A tryptophan sits in a helix of the bacterial ribonuclease VapC, part of a greasy surface edged with charged residues. That surface is the target for a 71-residue helical minibinder.

Target sequence: MILVDTSVWIDFLHGKETPQVTQLEFLLGEREKVSLCGVILTEILQGIRDNRQYTETLYKLNTLNFLEMSQTVFVTAAEIYRELRKKGITIRKSVDCMIAAVALVNNCSLLHNDRDFEAIATSFPLILLN

Starting binder: MTDDEIIQEFLRRHAEFVRAHGGRPTAAQQIQHLKDFHKEFPAAASIPKLKAFLENISDWLIFRQDLINNQ

Predicted structure:
Amino acid sequence: MILVDTSVWIDFLHGKETPQVTQLEFLLGEREKVSLCGVILTEILQGIRDNRQYTETLYKLNTLNFLEMSQTVFVTAAEIYRELRKKGITIRKSVDCMIAAVALVNNCSLLHNDRDFEAIATSFPLILLN
Amino acid sequence: MTDDEIIQEFLRRHAEFVRAHGGRPTAAQQIQHLKDFHKEFPAAASIPKLKAFLENISDWLIFRQDLINNQ
């Protein structure tokens, strides 16, 4: 099971050619292995202004696995932020702690293009795809 | 070769291909890799699991292209 971060989704949808987009393209061959969560879904959809594109993108994303954000996920996200702050590490996007928590709670690997997740992985057993 | 043997060979070659490109092959490298595999194993086009795999990728790429074209 692979959780794909918003940054990779946005680059994919815009046609940007990055190593992470290439990995996502291949993973989409096995759709049952690709997952989203609520904050990722919101971040993707909020940037779409055209109503038709919004609806079509939502339908397409609904063909993938959706991981629920339980109370345990939110508590875990808070602990990630607190532990990194104790070490003098400031996460640029607070939702990245939530995304990392989803991956940890569900034993997912994370496909990303954001150094915040590298920082989280120094203190938590977050499995990152290269 | 059986369908299962072709599937296992695809998976083995894919793992080697990804490793040989530092875990991050480009889209052009992946397309060429798939073309080379089909040349050696033409029966792969008839294997339901591989066909579904390639159709899923194509479906997503067509969807993406439509979004880009209508921006």
């Amino acid at each position: 099971m692979i959780l794909v971060d918003t940054s990779v989704w946005i680059d994919f949808l815009h046609g940007k050619e990055t190593p992470q987009v290439t990995q996502l393209e291949f993973l989409l061959g096995e759709r049952e292995k690709v997952s989203l969560c609520g904050v990722i879904l919101t971040e993707i959809l909020q940037g779409i202004r055209d109503n038709r594109q919004y609806t079509e993108t939502l339908y397409k994303l609904n063909t993938l696995n959706f991981l629920e954000m339980s109370q345990t996920v939110f508590v875990t996200a808070a602990e990630i932020y607190r532990e990194l702050r104790k070490k003098g590490i400031t996460i640029r996007k607070s939702v990245d702690c939530m995304i990392a928590a989803v991956a940890l709670v569900n034993n997912c690997s994370l496909l990303h293009n954001d150094r915040d997740f590298e920082a989280i992985a120094t203190s938590f057993p977050l499995i990152l795809l290269n | 070769m059986t369908d299962d043997e072709i599937i296992q060979e695809f998976l083995r070659r894919h793992a080697e291909f990804v490793r040989a490109h530092g875990g991050r092959p480009t889209a052009a490298q992946q397309i060429q890799h798939l073309k080379d595999f089909h040349k050696e194993f033409p029966a792969a086009a008839s294997i339901p699991k591989l066909k579904a795999f390639l159709e899923n990728i194509s479906d997503w790429l067509i969807f993406r292209q439509d979004l880009i074209n209508n921006q």

All structures and binding effects here are computed estimates, untested by experiment. Each mutant is built on and compared with the template, meaning the best design so far. Mutations always refer to the binder.

## Mutant 1: L61F/F63R

Problem: Is L61F/F63R, in helix 4, a good or bad idea for binding?

Solution: Bad idea; predicted binding drops sharply. In the template, Leu61 touches target Glu25, and Phe63 lies against target Glu56, Thr57 and Lys60. The mutant has no reliable bound structure, so neither mutation can be singled out.

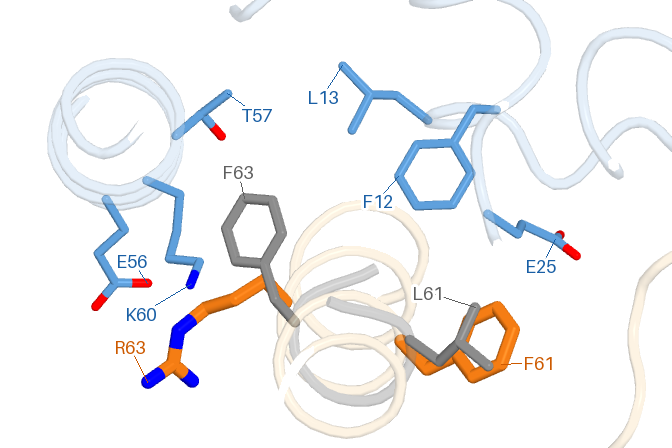
L61F/F63R, with old side chains gray, new ones orange, and target residues including Glu25, Thr57 and Lys60 blue. The close-ups each come from a single predicted structure, whose polar contacts are dashed; some don't hold up in repeat predictions, and the text doesn't count them.

## Mutant 2: R24Y/I57M

Problem: Does R24Y/I57M improve recognition of the target?

Solution: Yes, modelled recognition improves. Loop residue 24 keeps target Pro19 and trades Asn130 for Thr18. In helix 4, Ile57 touches target Gly29, whereas the longer, flexible methionine reaches Glu25. Either could be responsible, and both enter the template.

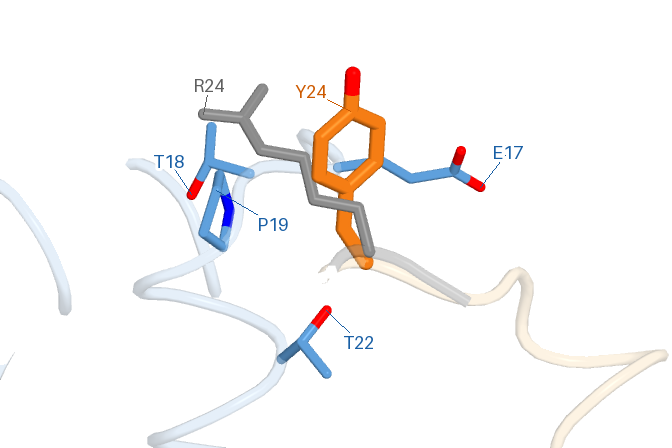
R24Y near target Thr18 and Pro19, with the old binder overlaid on the new pose.

## Mutant 3: L61F

Problem: Would L61F alone be a step backward?

Solution: Yes, predicted binding worsens. Leucine rests on target Glu25, but phenylalanine finds no stable partner, and binder Met57 loses that glutamate too. The rigid ring probably fits poorly here.

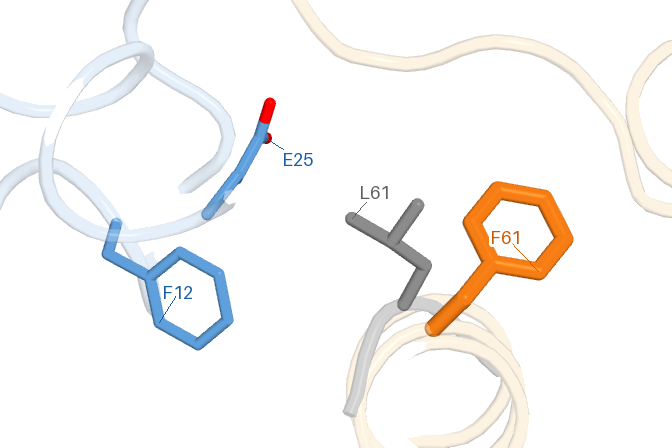
L61F beside target Phe12 and Glu25.

## Mutant 4: N56W/R64F

Problem: How about N56W/R64F in helix 4: good idea or bad?

Solution: Bad; expected binding falls steeply, and no convincing complex emerges. The template's Asn56 hydrogen-bonds to the backbone of target Gly29, and its Arg64 forms a salt bridge with target Glu25. Two bulky aromatics probably cannot replace those polar links.

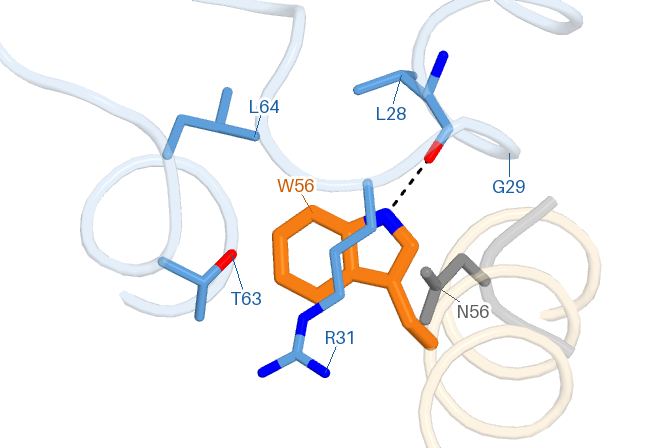
N56W near target Leu28, Gly29 and Arg31.

## Mutant 5: F53L/W60M

Problem: Does F53L/W60M help the binder recognize VapC?

Solution: No, predicted recognition is far worse, with no dependable pose. In the template's helix 4, Phe53 covers target Phe26, Gly29 and Glu30, while Trp60 nestles among target Trp9, Phe12, Leu28, Lys60, Leu61 and Leu64. Smaller side chains may underfill both sites.

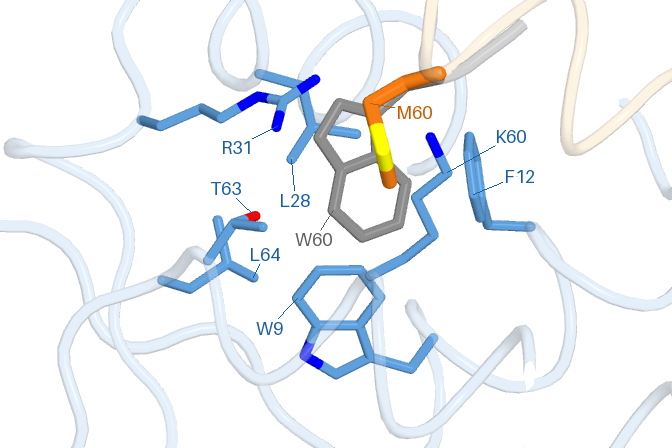
W60M among target Trp9, Phe12, Leu28 and Leu64.

## Mutant 6: H14Y/F63L

Problem: Would H14Y/F63L set the binder back?

Solution: Yes, a long way in the model. Position 14, in helix 1, still touches target Phe26, while position 63 keeps target Thr57 and Lys60 but loses Glu56. Binder Asn56 also loses its hydrogen bond, and new salt bridges elsewhere apparently do not compensate.

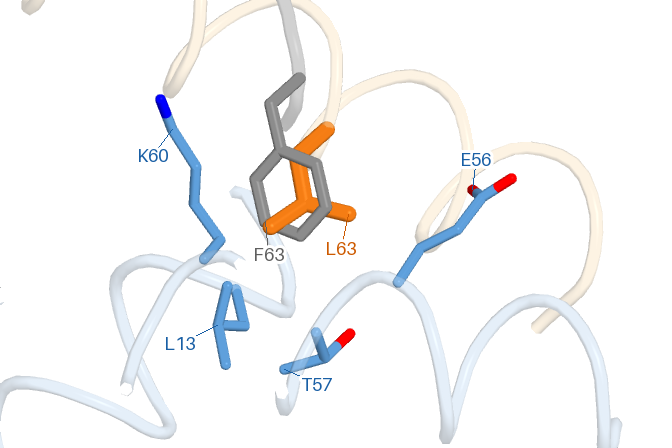
F63L beside target Glu56, Thr57 and Lys60.

## Mutant 7: Y24I/D59W

Problem: Y24I/D59W: good move or bad?

Solution: Bad; computed affinity drops. Isoleucine gives up the tyrosine's contacts with target Thr18 and Pro19. In helix 4, Asp59 only grazes target Lys60, whereas tryptophan lies against Tyr59, Lys60 and Thr63. Added contact at one position does not guarantee a better design.

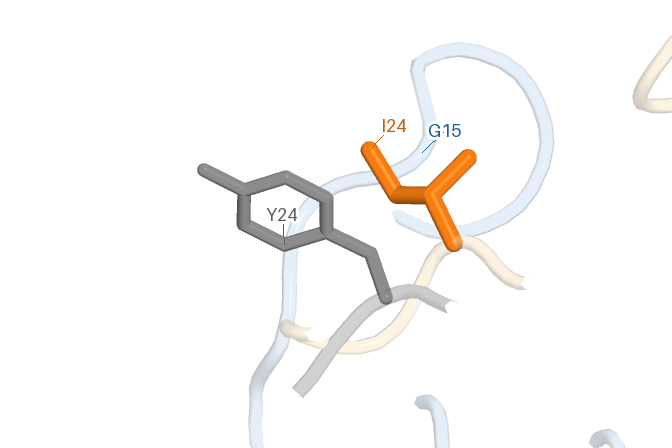
Y24I near target Gly15, with the old binder overlaid on the new pose.

## Mutant 8: F63V/I68L

Problem: Does F63V/I68L confer better recognition?

Solution: No, modelled recognition is much poorer, and the binder cannot be placed reliably. Valine removes the ring that meets target Glu56, Thr57 and Lys60, and is less suited to helices. Leucine reshapes the side chain touching target His14, near the end of helix 4.

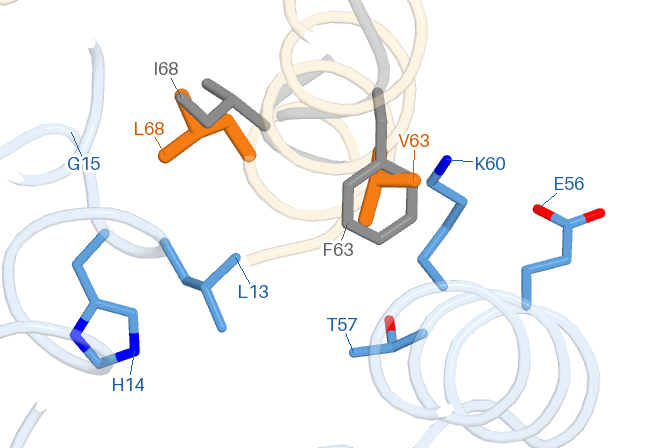
F63V/I68L near target His14, Glu56, Thr57 and Lys60.

## Mutant 9: I68L

Problem: Is I68L by itself a step backward?

Solution: No, predicted binding more or less stands still. Leucine touches target His14 just as isoleucine does, which points to F63V as the likely trouble in the previous pair. The template keeps Ile68.

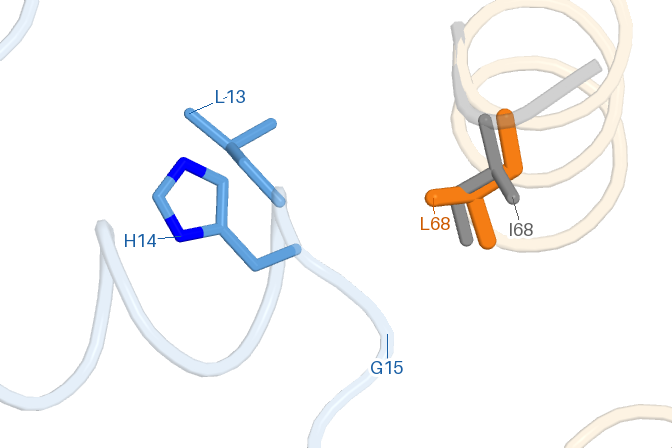
I68L beside target Leu13, His14 and Gly15.

## Mutant 10: L11V/W60T

Problem: Is L11V/W60T a good idea for binding?

Solution: No, expected binding plunges, leaving no trustworthy pose. Leu11, in helix 1, only brushes target Phe26, whereas Trp60 fills the hydrophobic pocket by target Trp9. Small, polar threonine is the likelier culprit, though the pairing prevents certainty.

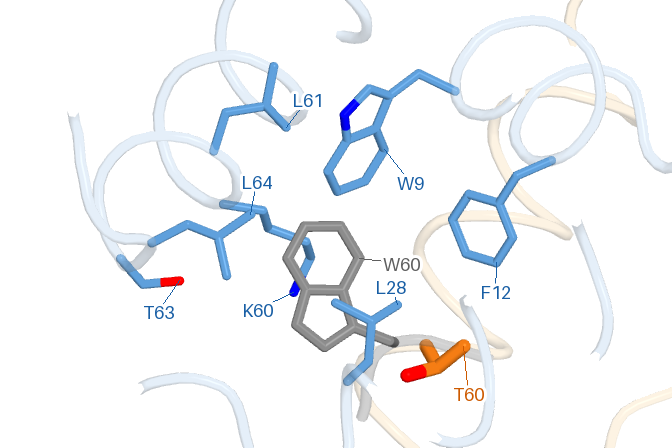
W60T among target Trp9, Phe12, Leu28 and Leu61.

## Mutant 11: Y24R/L67I

Problem: Does Y24R/L67I sharpen recognition?

Solution: Yes, predicted recognition improves greatly. Arginine returns to position 24, touching target Glu17 and Thr18 instead of Thr18 and Pro19; its charge may suit the glutamate. In helix 4, Ile67 keeps leucine's contact with target Gln53 and adds hydrophobic Leu13. The backbone of binder Gly23 also gains a hydrogen bond to target Thr22. The credit cannot be divided, and both mutations join the template.

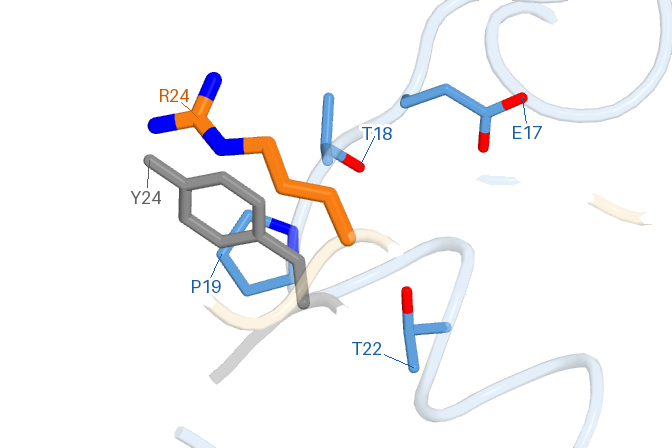
Y24R near target Glu17, Thr18, Pro19 and Thr22.

## Mutant 12: F53I

Problem: Would F53I cost the binder ground?

Solution: Yes, modelled binding is far worse. Isoleucine retains target Gly29 and Glu30 but misses Phe26, and the binder's loop loses contacts with target Thr18 and Thr22. Hydrophobicity alone seems a poor substitute for two aromatic rings meeting.

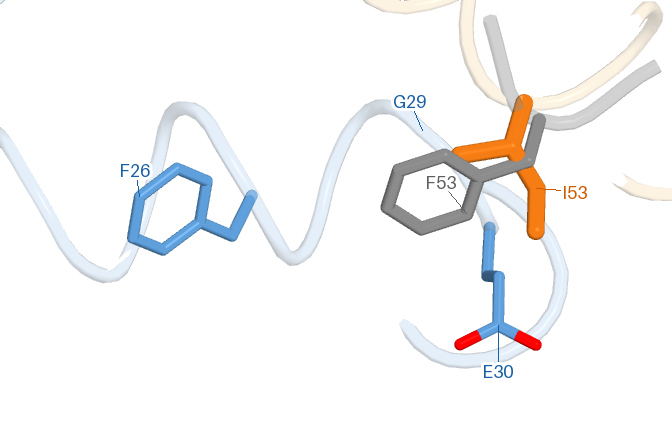
F53I beside target Phe26, Gly29 and Glu30.

## Mutant 13: F53D

Problem: And F53D: good idea or bad?

Solution: Bad; predicted affinity falls. Aspartate also loses target Phe26, and it puts a negative charge near target Glu30. Still, the setback is smaller than with isoleucine, which the contacts do not clearly explain.

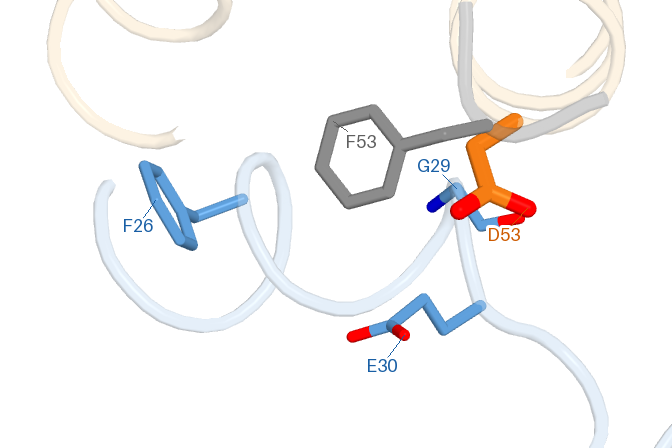
F53D beside target Phe26, Gly29 and Glu30.

## Mutant 14: F53L/L61M

Problem: Is the target better recognized with F53L/L61M?

Solution: No, computed recognition declines steeply. Met61 keeps target Glu25 and adds Phe12, but Leu53 reaches only target Gly29 and Glu30. The missing contact with target Phe26 is again a plausible cause, though methionine's effect is not isolated.

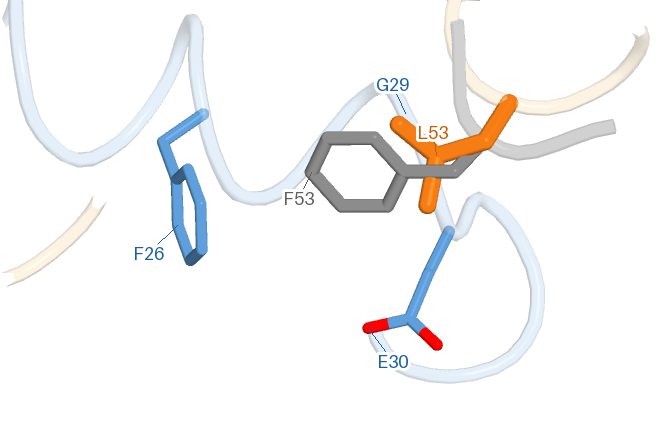
F53L near target Phe26, Gly29 and Glu30.

## Mutant 15: E55D

Problem: Would E55D be a step backward?

Solution: No, it is a predicted step forward. This helix 4 side chain becomes shorter and keeps its charge. Neither version steadily touches the target, so contacts do not explain the gain. Asp55 enters the template.

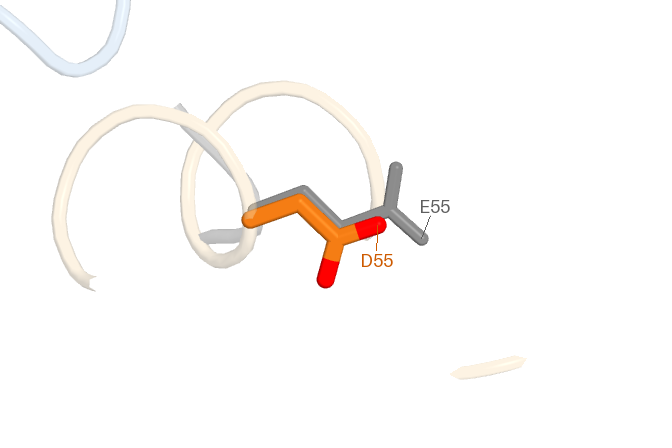
E55D, with no target residue close enough to draw.

## Mutant 16: P25V/F53D

Problem: Is pairing P25V/F53D a good or bad idea?

Solution: Bad; expected binding drops heavily. In the loop, valine loses proline's contact with target Thr22 and may loosen the backbone. Asp53 again misses target Phe26 and sits near the like-charged Glu30.

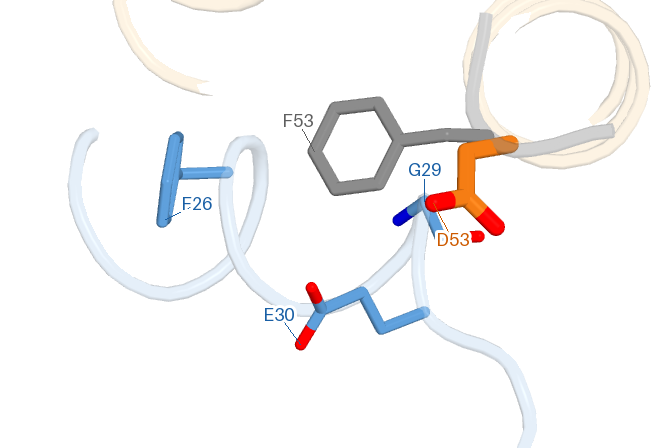
F53D near target Phe26, Gly29 and Glu30.

## Mutant 17: H14E/F53Q

Problem: Does H14E/F53Q improve recognition?

Solution: No, it is predicted to be far worse. Binder His14 and Phe53 both touch target Phe26, and neither replacement does: Glu14 has no lasting partner, and Gln53 keeps only target Gly29. Removing both contacts with that ring is probably costly.

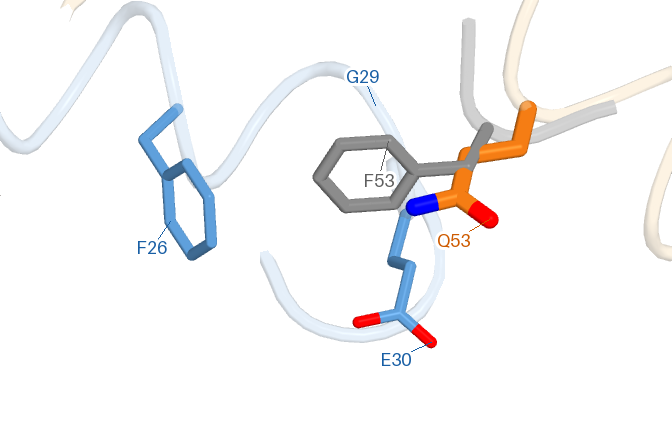
F53Q beside target Phe26, Gly29 and Glu30.

## Mutant 18: Q30Y

Problem: Would Q30Y be a setback?

Solution: Yes, modelled binding worsens greatly. Gln30, in helix 2, hydrogen-bonds to target Glu25, while tyrosine merely skims Thr22 and Glu25. The binder's loop also loses contacts, suggesting that the larger ring disturbs the local fit.

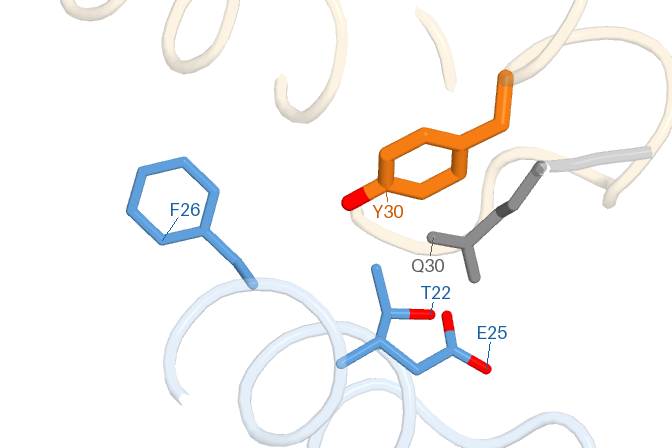
Q30Y near target Thr22, Glu25 and Phe26.

## What VapC wants

The best design is mutant 15, which differs from the start by E55D/I57M/L67I and is predicted to bind far better, with a confidently modelled interface.

Final sequence: MTDDEIIQEFLRRHAEFVRAHGGRPTAAQQIQHLKDFHKEFPAAASIPKLKAFLDNMSDWLIFRQDIINNQ

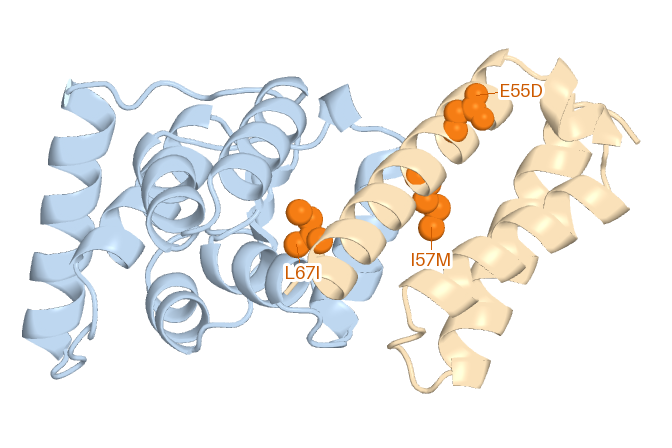
The final complex, with the target pale blue, the binder pale orange, and the E55D/I57M/L67I side chains as orange spheres.

The predictions favor three aromatics along binder helix 4: Phe53 against target Phe26, Trp60 in the pocket by target Trp9, and Phe63 across target Phe12, Leu13, Glu56, Thr57 and Lys60. Every mutant replacing one fares worse, although only Phe53 is changed alone.

Around them, the models favor well-placed polar groups: Gln30 and Arg64 facing target Glu25, and Asn56 bonding to the backbone of target Gly29. The preferred design also has Arg24 and Pro25 in the loop, hydrophobic Met57 and Ile67, and Asp55 without a steady target contact. Position 68 accepts either isoleucine or leucine in the template where they are compared.

The predictions argue against shrinking the aromatic anchors, making them polar or charged, and adding rings at binder positions 30 or 61.